A binding site built from strands and loops poses a mixed chemical problem: nonpolar patches have to be covered, while the charged groups and exposed backbone beside them need polar partners or continued access to water. Here the site belonged to a RAMA domain-containing protein from Streptomycetaceae, and the binder was a nanobody. All structures and outcomes came from computation, and none was measured in the laboratory.

Target: MTVVIRVSLPNATVETKTVGDDIHIDIRVAEDGSDSATSTTPGGLAPMLERGDLVAGEELYWSRPRLGVKHLATVLPNGWLQFDGKAYRTPSGAAVAAAHTAADGWTAWRRSRDGVIIGSLRNQD

Starting nanobody: DVQLVESGGGLVQPGGSLRLSCAASESIDDNMVLAWYRQGPGEQRELVAVIISGDNTQYADSVKGRFTISRDNAKNMVYLLMSNLRPEDTAVYYCNRNAHSPWGQGTQVTVSS

A model of the two together, with the target as the first chain:
């Protein structure tokens, strides 16, 4: 009889030893494969900040009139977006947090001072 | 939700130093974004410094190299150490977790000879 145990954990270490009639399996997961997007990593808005198309501290909004809500976010100096007291590296991360489902932040968020969709600022030459 | 109370402002001469404090009413942790803003006479409120998860601190260009934001999660405190103060730093300083939450009273900093 063959027993197959499959482990689908990145960077996991598996140790197996026999103790009497038992098989002991020790699984340890290393943190080195974890998201290394530290708070020092430039955010998705950083190019717009460098060009002056966005200003740190300025408000973005996402109106969802069918739901009766308007989400508000703040541009951070390194190009991250603050929403609901937390920082997100990309506008889509903040949009997903706001919607609780898949969302494209580059089409969702608008600059409050003039209503421009922030995705339109991304591809300037 | 979290109440933040600013203190430590005052009158200081140009070139002087001052440390502002922000006391939180609830536990703060490394996942919270905490920031200092200021508003000078007749000006819009501007972001001065922010601390986000981990050790990441960010500053407005006008204060880089002179101001330092820090936090002590065990004491529920956020600090702004201001050095080499200039008259242009005169403002009411606010601590806030979310720029869209109600603002507190702030603490006045006046830099004048």
């Amino acid at each position: 009889m063959t027993v197959v145990i499959r482990v689908s954990l990145p960077n996991a270490t598996v140790e197996t030893k026999t103790v009497g009639d038992d098989i002991h399996i020790d699984i340890r997961v290393a943190e080195d494969g974890s998201d290394s997007a530290t708070s020092t990593t430039p955010g998705g808005l950083a190019p717009m900040l460098e060009r002056g198309d966005l200003v740190a501290g300025e408000e973005l909004y996402w109106s969802r009139p069918r739901l009766g809500v308007k989400h508000l976010a703040t541009v951070l100096p390194n190009g991250w977006l603050q929403f609901d007291g937390k920082a997100y590296r990309t506008p889509s991360g903040a949009a997903v947090a706001a919607a609780h489902t898949a969302a494209d932040g580059w089409t969702a968020w608008r600059r409050s001072r003039d209503g421009v969709i922030i995705g339109s600022l991304r591809n300037q030459d | 939700d979290v109440q933040l109370v600013e203190s430590g402002g005052g009158l200081v001469q140009p070139g002087g130093s001052l440390r502002l404090s922000c006391a939180a009413s609830e536990s703060i942790d490394d996942n919270m974004v905490l920031a200092w803003y200021r508003q000078g006479p007749g000006e819009q409120r501007e972001l001065v410094a922010v601390i986000i998860s981990g050790d990441n601190t960010q500053y407005a260009d006008s204060v880089k190299g002179r101001f330092t934001i820090s936090r002590d999660n065990a004491k529920n405190m956020v600090y702004l150490l201001m050095s080499n103060l200039r008259p242009e730093d005169t403002a009411v300083y606010y601590c806030n977790r979310n720029a869209h939450s109600p603002w507190g009273q702030g603490t006045q900093v006046t830099v004048s000879s």

Residues are numbered sequentially along each chain, without an antibody numbering scheme. All substitutions were in the nanobody, and each mutant was compared with the parent, the best design up to that point.

## Mutant 1: position 100

H to S at position 100, in CDR3, left predicted binding about the same. The histidine had hydrogen-bonded to target E59 and lain against E59, L72 and A73. The mutant could not be placed reliably, so serine's contacts were unknown. The parent was retained.

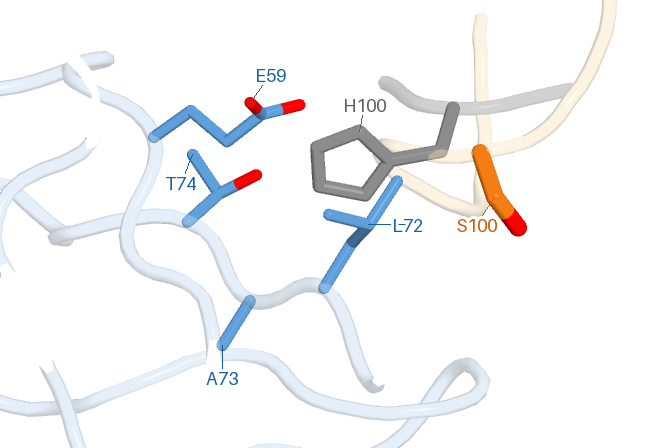
H to S at position 100 near target E59, L72, A73 and T74, with the old side chain gray, the new one orange and target residues blue. Only one of the repeated predictions is pictured each time, with dashes for its possible hydrogen bonds; the text counts only contacts that most of the models share.

## Mutant 2: position 58

Q to R at position 58, in CDR2, made the nanobody less likely to bind, by the model. Glutamine had rested on target P77 and N78 and hydrogen-bonded to the N78 backbone. A longer, charged side chain may have fitted that loop poorly, although the mutant's pose was too uncertain to tell. Q58 stayed.

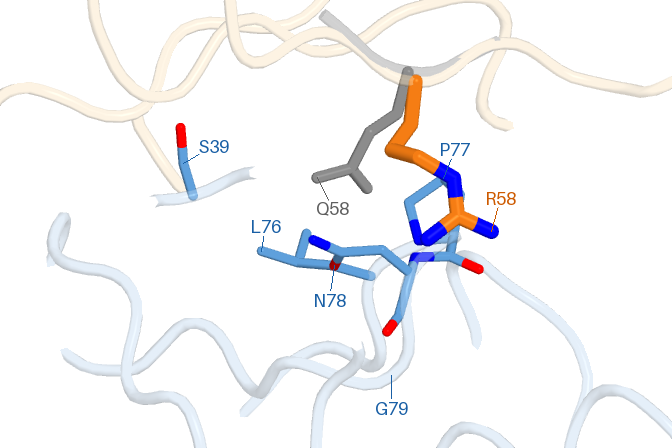
Q to R at position 58, overlaid on the parent's pose, near target S39, P77 and N78.

## Mutant 3: position 55

With D to G at position 55, the nanobody was predicted to bind more tightly and became the parent. Neither residue made a persistent target contact. Removing a charge or freeing the CDR2 backbone might have helped indirectly.

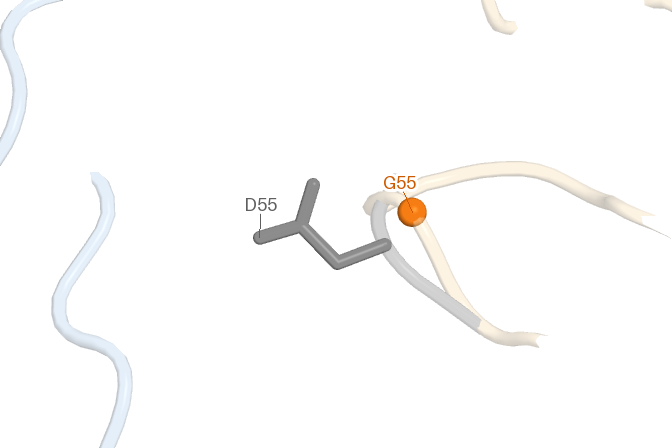
D to G at position 55, with the parent overlaid on the new pose and no target residue close enough to draw.

## Mutant 4: position 56

Tighter binding was predicted for N to Q at position 56, and the substitution was carried forward. Both amides lay against target T40, so the benefit of the extra methylene group was not evident from the contacts.

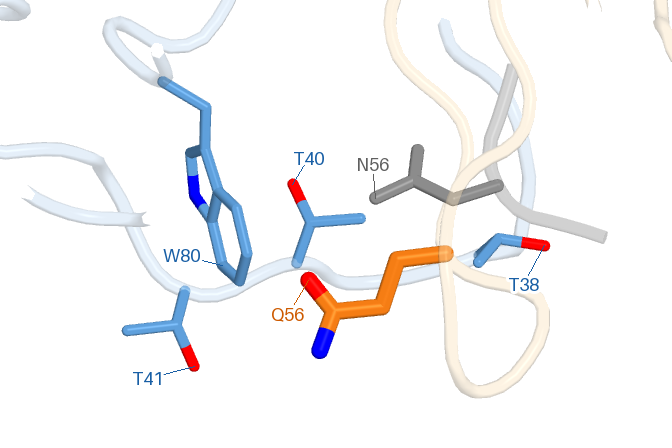
N to Q at position 56 near target T38, T40, T41 and W80.

## Mutant 5: positions 31 and 50

N to F at position 31, together with V to L at position 50, was predicted to weaken binding greatly. N31, in CDR1, had only grazed target G85 and K86, whereas V50, in CDR2, had covered the nonpolar L76 and P77. Either larger side chain might have crowded the interface, but no reliable pose emerged. Both were dropped.

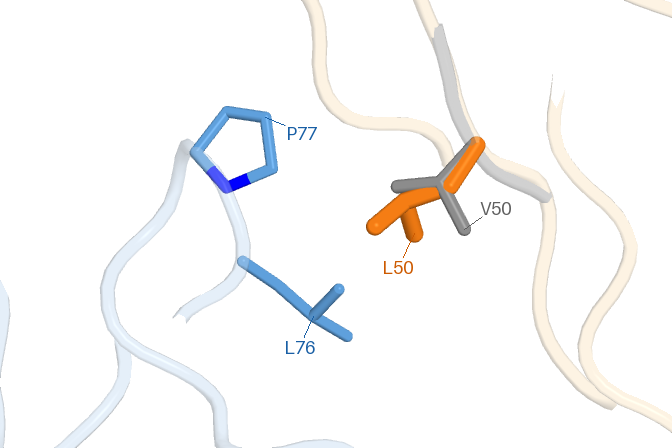
V to L at position 50, overlaid on the parent's pose, beside target L76 and P77.

## Mutant 6: position 100

H to S at position 100, made in the current parent, lowered the modelled likelihood of binding. The histidine ring had rested on target L72, which the short serine scarcely reached. Lost nonpolar contact was a plausible cost in this background, and histidine was kept.

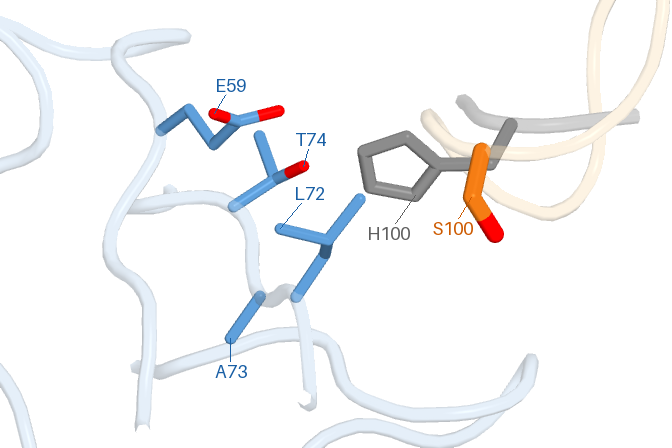
H to S at position 100 near target E59, L72, A73 and T74.

## Mutant 7: position 56

The mutant with Q to T at position 56 was predicted to bind more weakly and was set aside. Threonine preserved the contact with target T40 and added packing and a hydrogen bond with S39. These added contacts did not explain the outcome.

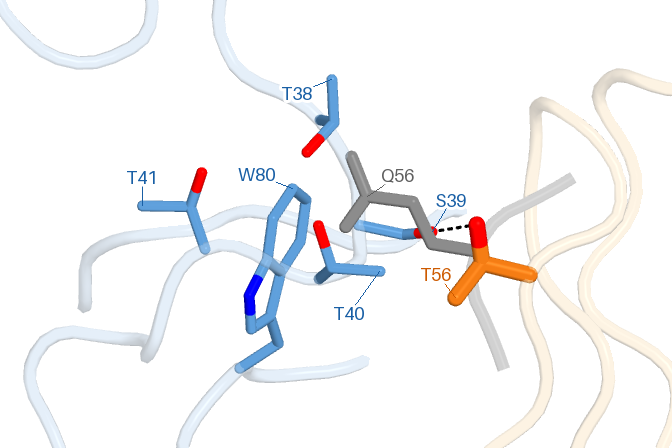
Q to T at position 56 near target S39, T40 and W80.

## Mutant 8: position 53

S to Q at position 53, in CDR2, gave a new parent that was more likely to bind, by the model. Serine had made no lasting contact, but the longer glutamine reached target A87, lying against it and hydrogen-bonding to its backbone. This apparently outweighed the loss of a backbone hydrogen bond between nanobody V33 and target G85.

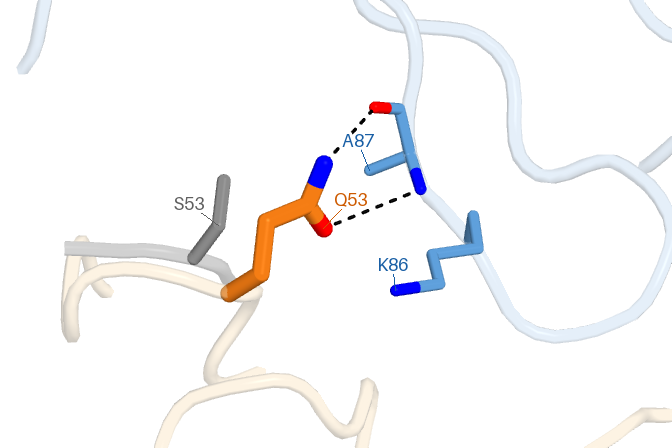
S to Q at position 53 beside target K86 and A87.

## Mutant 9: positions 29 and 56

D to S at position 29 and Q to G at position 56 were together predicted to tighten binding, and both were adopted. Position 29 had no stable contact before or after. Glycine gave up glutamine's packing on target T40 and W80 and merely brushed S39.

The pose also shifted. Nanobody Q53 now met target K86, and nanobody A99 lay against target E59 and hydrogen-bonded through its backbone to T74, while nanobody H100 lost its hydrogen bond to E59. The new seating may have supplied the gain, which could not be assigned to either substitution alone.

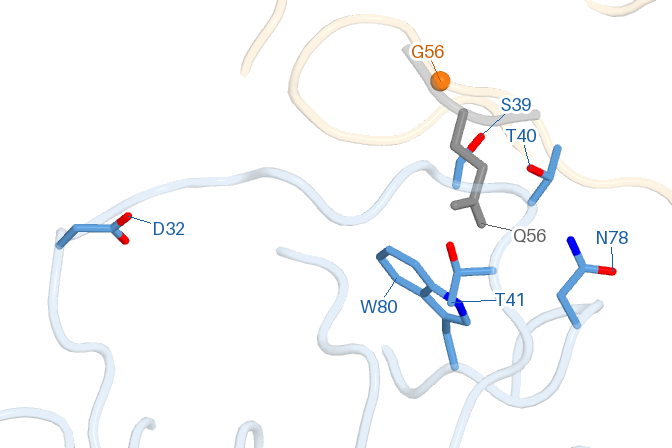
Q to G at position 56 near target S39, T40, N78 and W80.

## Mutant 10: position 50

Much weaker binding was predicted for V to Q at position 50. Valine had sat on the ring of target P77, a surface that offers an amide no hydrogen-bonding partner. That mismatch was a likely cause, though the mutant had no dependable pose. Valine remained.

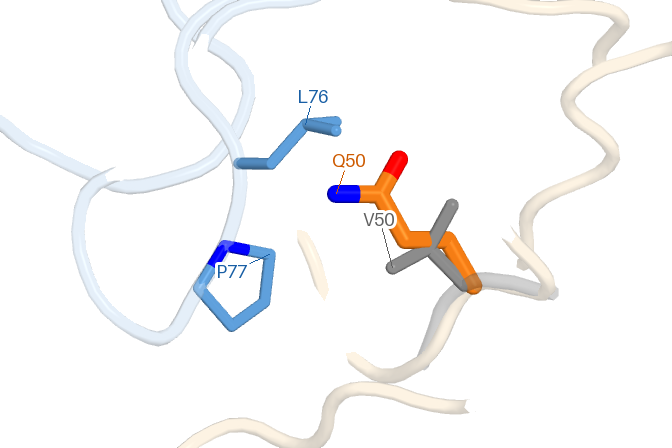
V to Q at position 50, overlaid on the parent's pose, beside target L76 and P77.

## Mutant 11: position 97

R to F at position 97, in CDR3, made binding far less likely, by the model, and was rejected. The backbone hydrogen bond to target Q82 survived, and nanobody H100 regained its bond to target E59. However, nanobody Q53 lost target K86, and nanobody A99 lost both its packing on E59 and its bond to T74. Arginine may therefore have helped to position the neighboring residues.

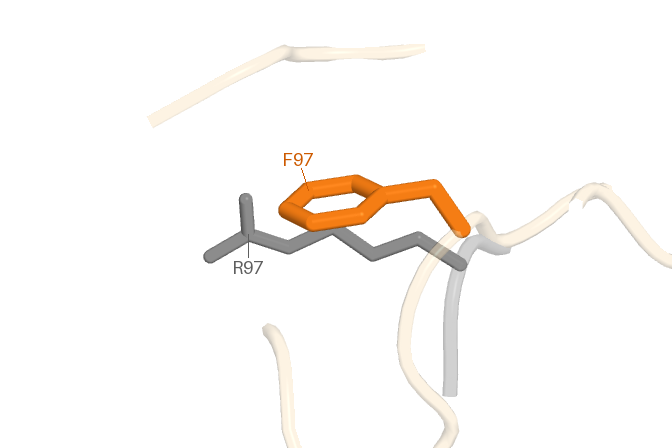
R to F at position 97, with the parent overlaid on the new pose and no target residue close enough to draw.

## Mutant 12: position 50

After V to A at position 50, the nanobody was predicted to bind much more weakly, so the parent stood. Alanine failed to maintain contact with target P77, the pose moved, and nanobody A99 lost its contacts with target E59 and T74. Taken with the glutamine and leucine mutants, this suggested a need for a nonpolar side chain of about valine's size.

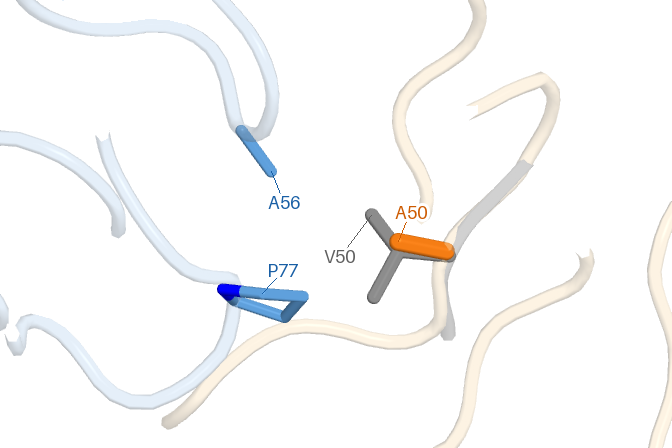
V to A at position 50, with the parent overlaid on the new pose, near target A56 and P77.

## Mutant 13: position 56

G to K at position 56 was predicted to weaken binding and was not kept. A glancing contact with target S39 gave way to an equally faint one with A37. The long, charged lysine found no firm partner, but the contacts offered no clear cause for the decline.

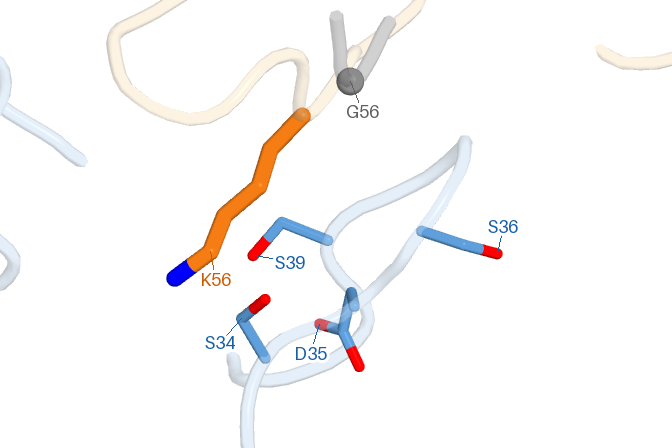
G to K at position 56 near target S34, D35, S36 and S39.

## Mutant 14: positions 31 and 59

Combining N to L at position 31 with Y to F at position 59 sharply reduced the modelled likelihood of binding. N31 had just skimmed target G85, and nanobody Y59 had skimmed target P77. Both substitutions removed polar groups, but their effects could not be separated and the pose was unreliable. Neither was carried forward.

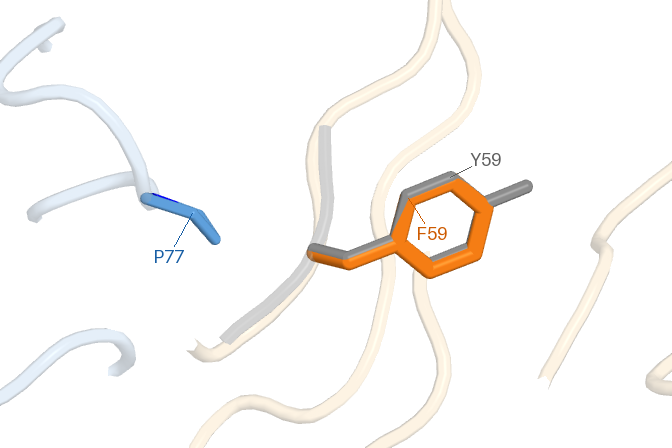
Y to F at position 59, overlaid on the parent's pose, near target P77.

## Mutant 15: position 100

In this parent, H to S at position 100 was predicted to bind far more weakly and was discarded. Packing on target L72 dwindled to light contact with L72 and E59, and nanobody A99 stopped packing on E59 and T74. The same substitution had been neutral in the starting design, which suggested that histidine's value depended on how the rest of the nanobody was seated.

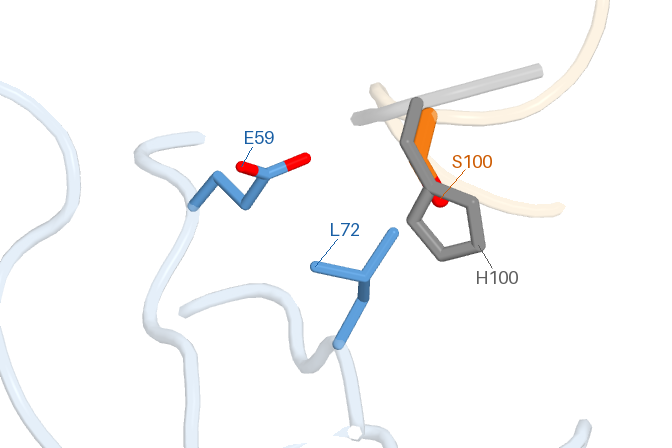
H to S at position 100 beside target E59 and L72.

## Mutant 16: positions 33 and 59

V to I at position 33, paired with Y to H at position 59, was predicted to bind more tightly, and both were kept. In CDR1, isoleucine retained valine's contacts with target Q82, G85 and K86 and extended to A87. Histidine lightly touched target N78 as well as P77. Fuller packing may have helped, but neither substitution was tested alone.

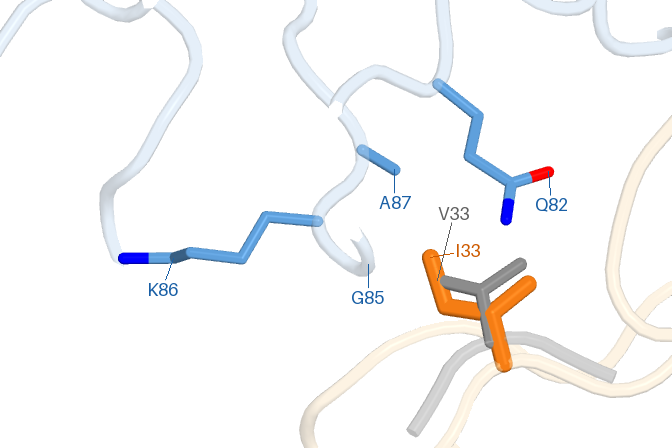
V to I at position 33 against target Q82, G85, K86 and A87.

## The resulting design

Mutant 16 was the best overall, with a confidently modelled interface and much tighter predicted binding than the starting nanobody. It differed from the start by S29, I33, Q53, G55, G56 and H59.

Final nanobody: DVQLVESGGGLVQPGGSLRLSCAASESISDNMILAWYRQGPGEQRELVAVIIQGGGTQHADSVKGRFTISRDNAKNMVYLLMSNLRPEDTAVYYCNRNAHSPWGQGTQVTVSS

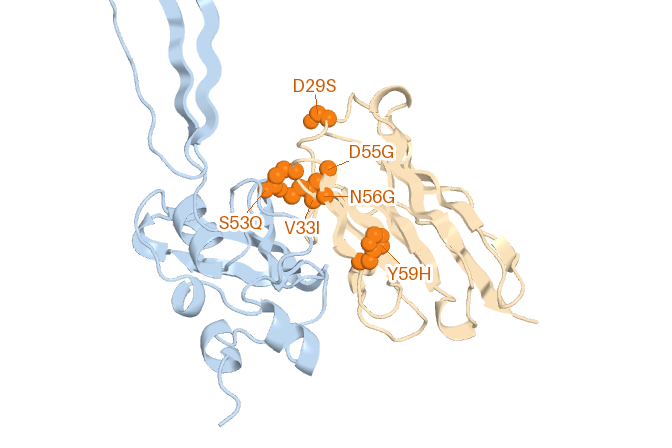
The final complex, with the target pale blue, the nanobody pale orange and side chains that differ from the start as orange spheres.

The predictions favored compact nonpolar packing surrounded by hydrogen bonds involving backbone. Target L76 and P77 were best served by valine at nanobody position 50, and the surface from target Q82 to A87 accepted a branched aliphatic residue at position 33. Nanobody Q53 supplied an amide that reached the backbone of target A87, and Q58 did the same for target S39 and N78. In CDR3, R97 and A99 bonded through their backbones to target Q82 and T74, while the H100 ring covered L72. Nanobody I52 lay on target S39, W80 and A87, and framework L47 on A56, G57 and P77, although neither was varied.

The model also favored glycine at nanobody position 55 and, alongside S29, at position 56. It disfavored a smaller or polar residue at 50, arginine at 58, threonine or lysine at 56, phenylalanine at 97 and, once the interface had changed, serine at 100. Leucine at 50 and large nonpolar residues at 31 also appeared best avoided, though that evidence came only from double mutants.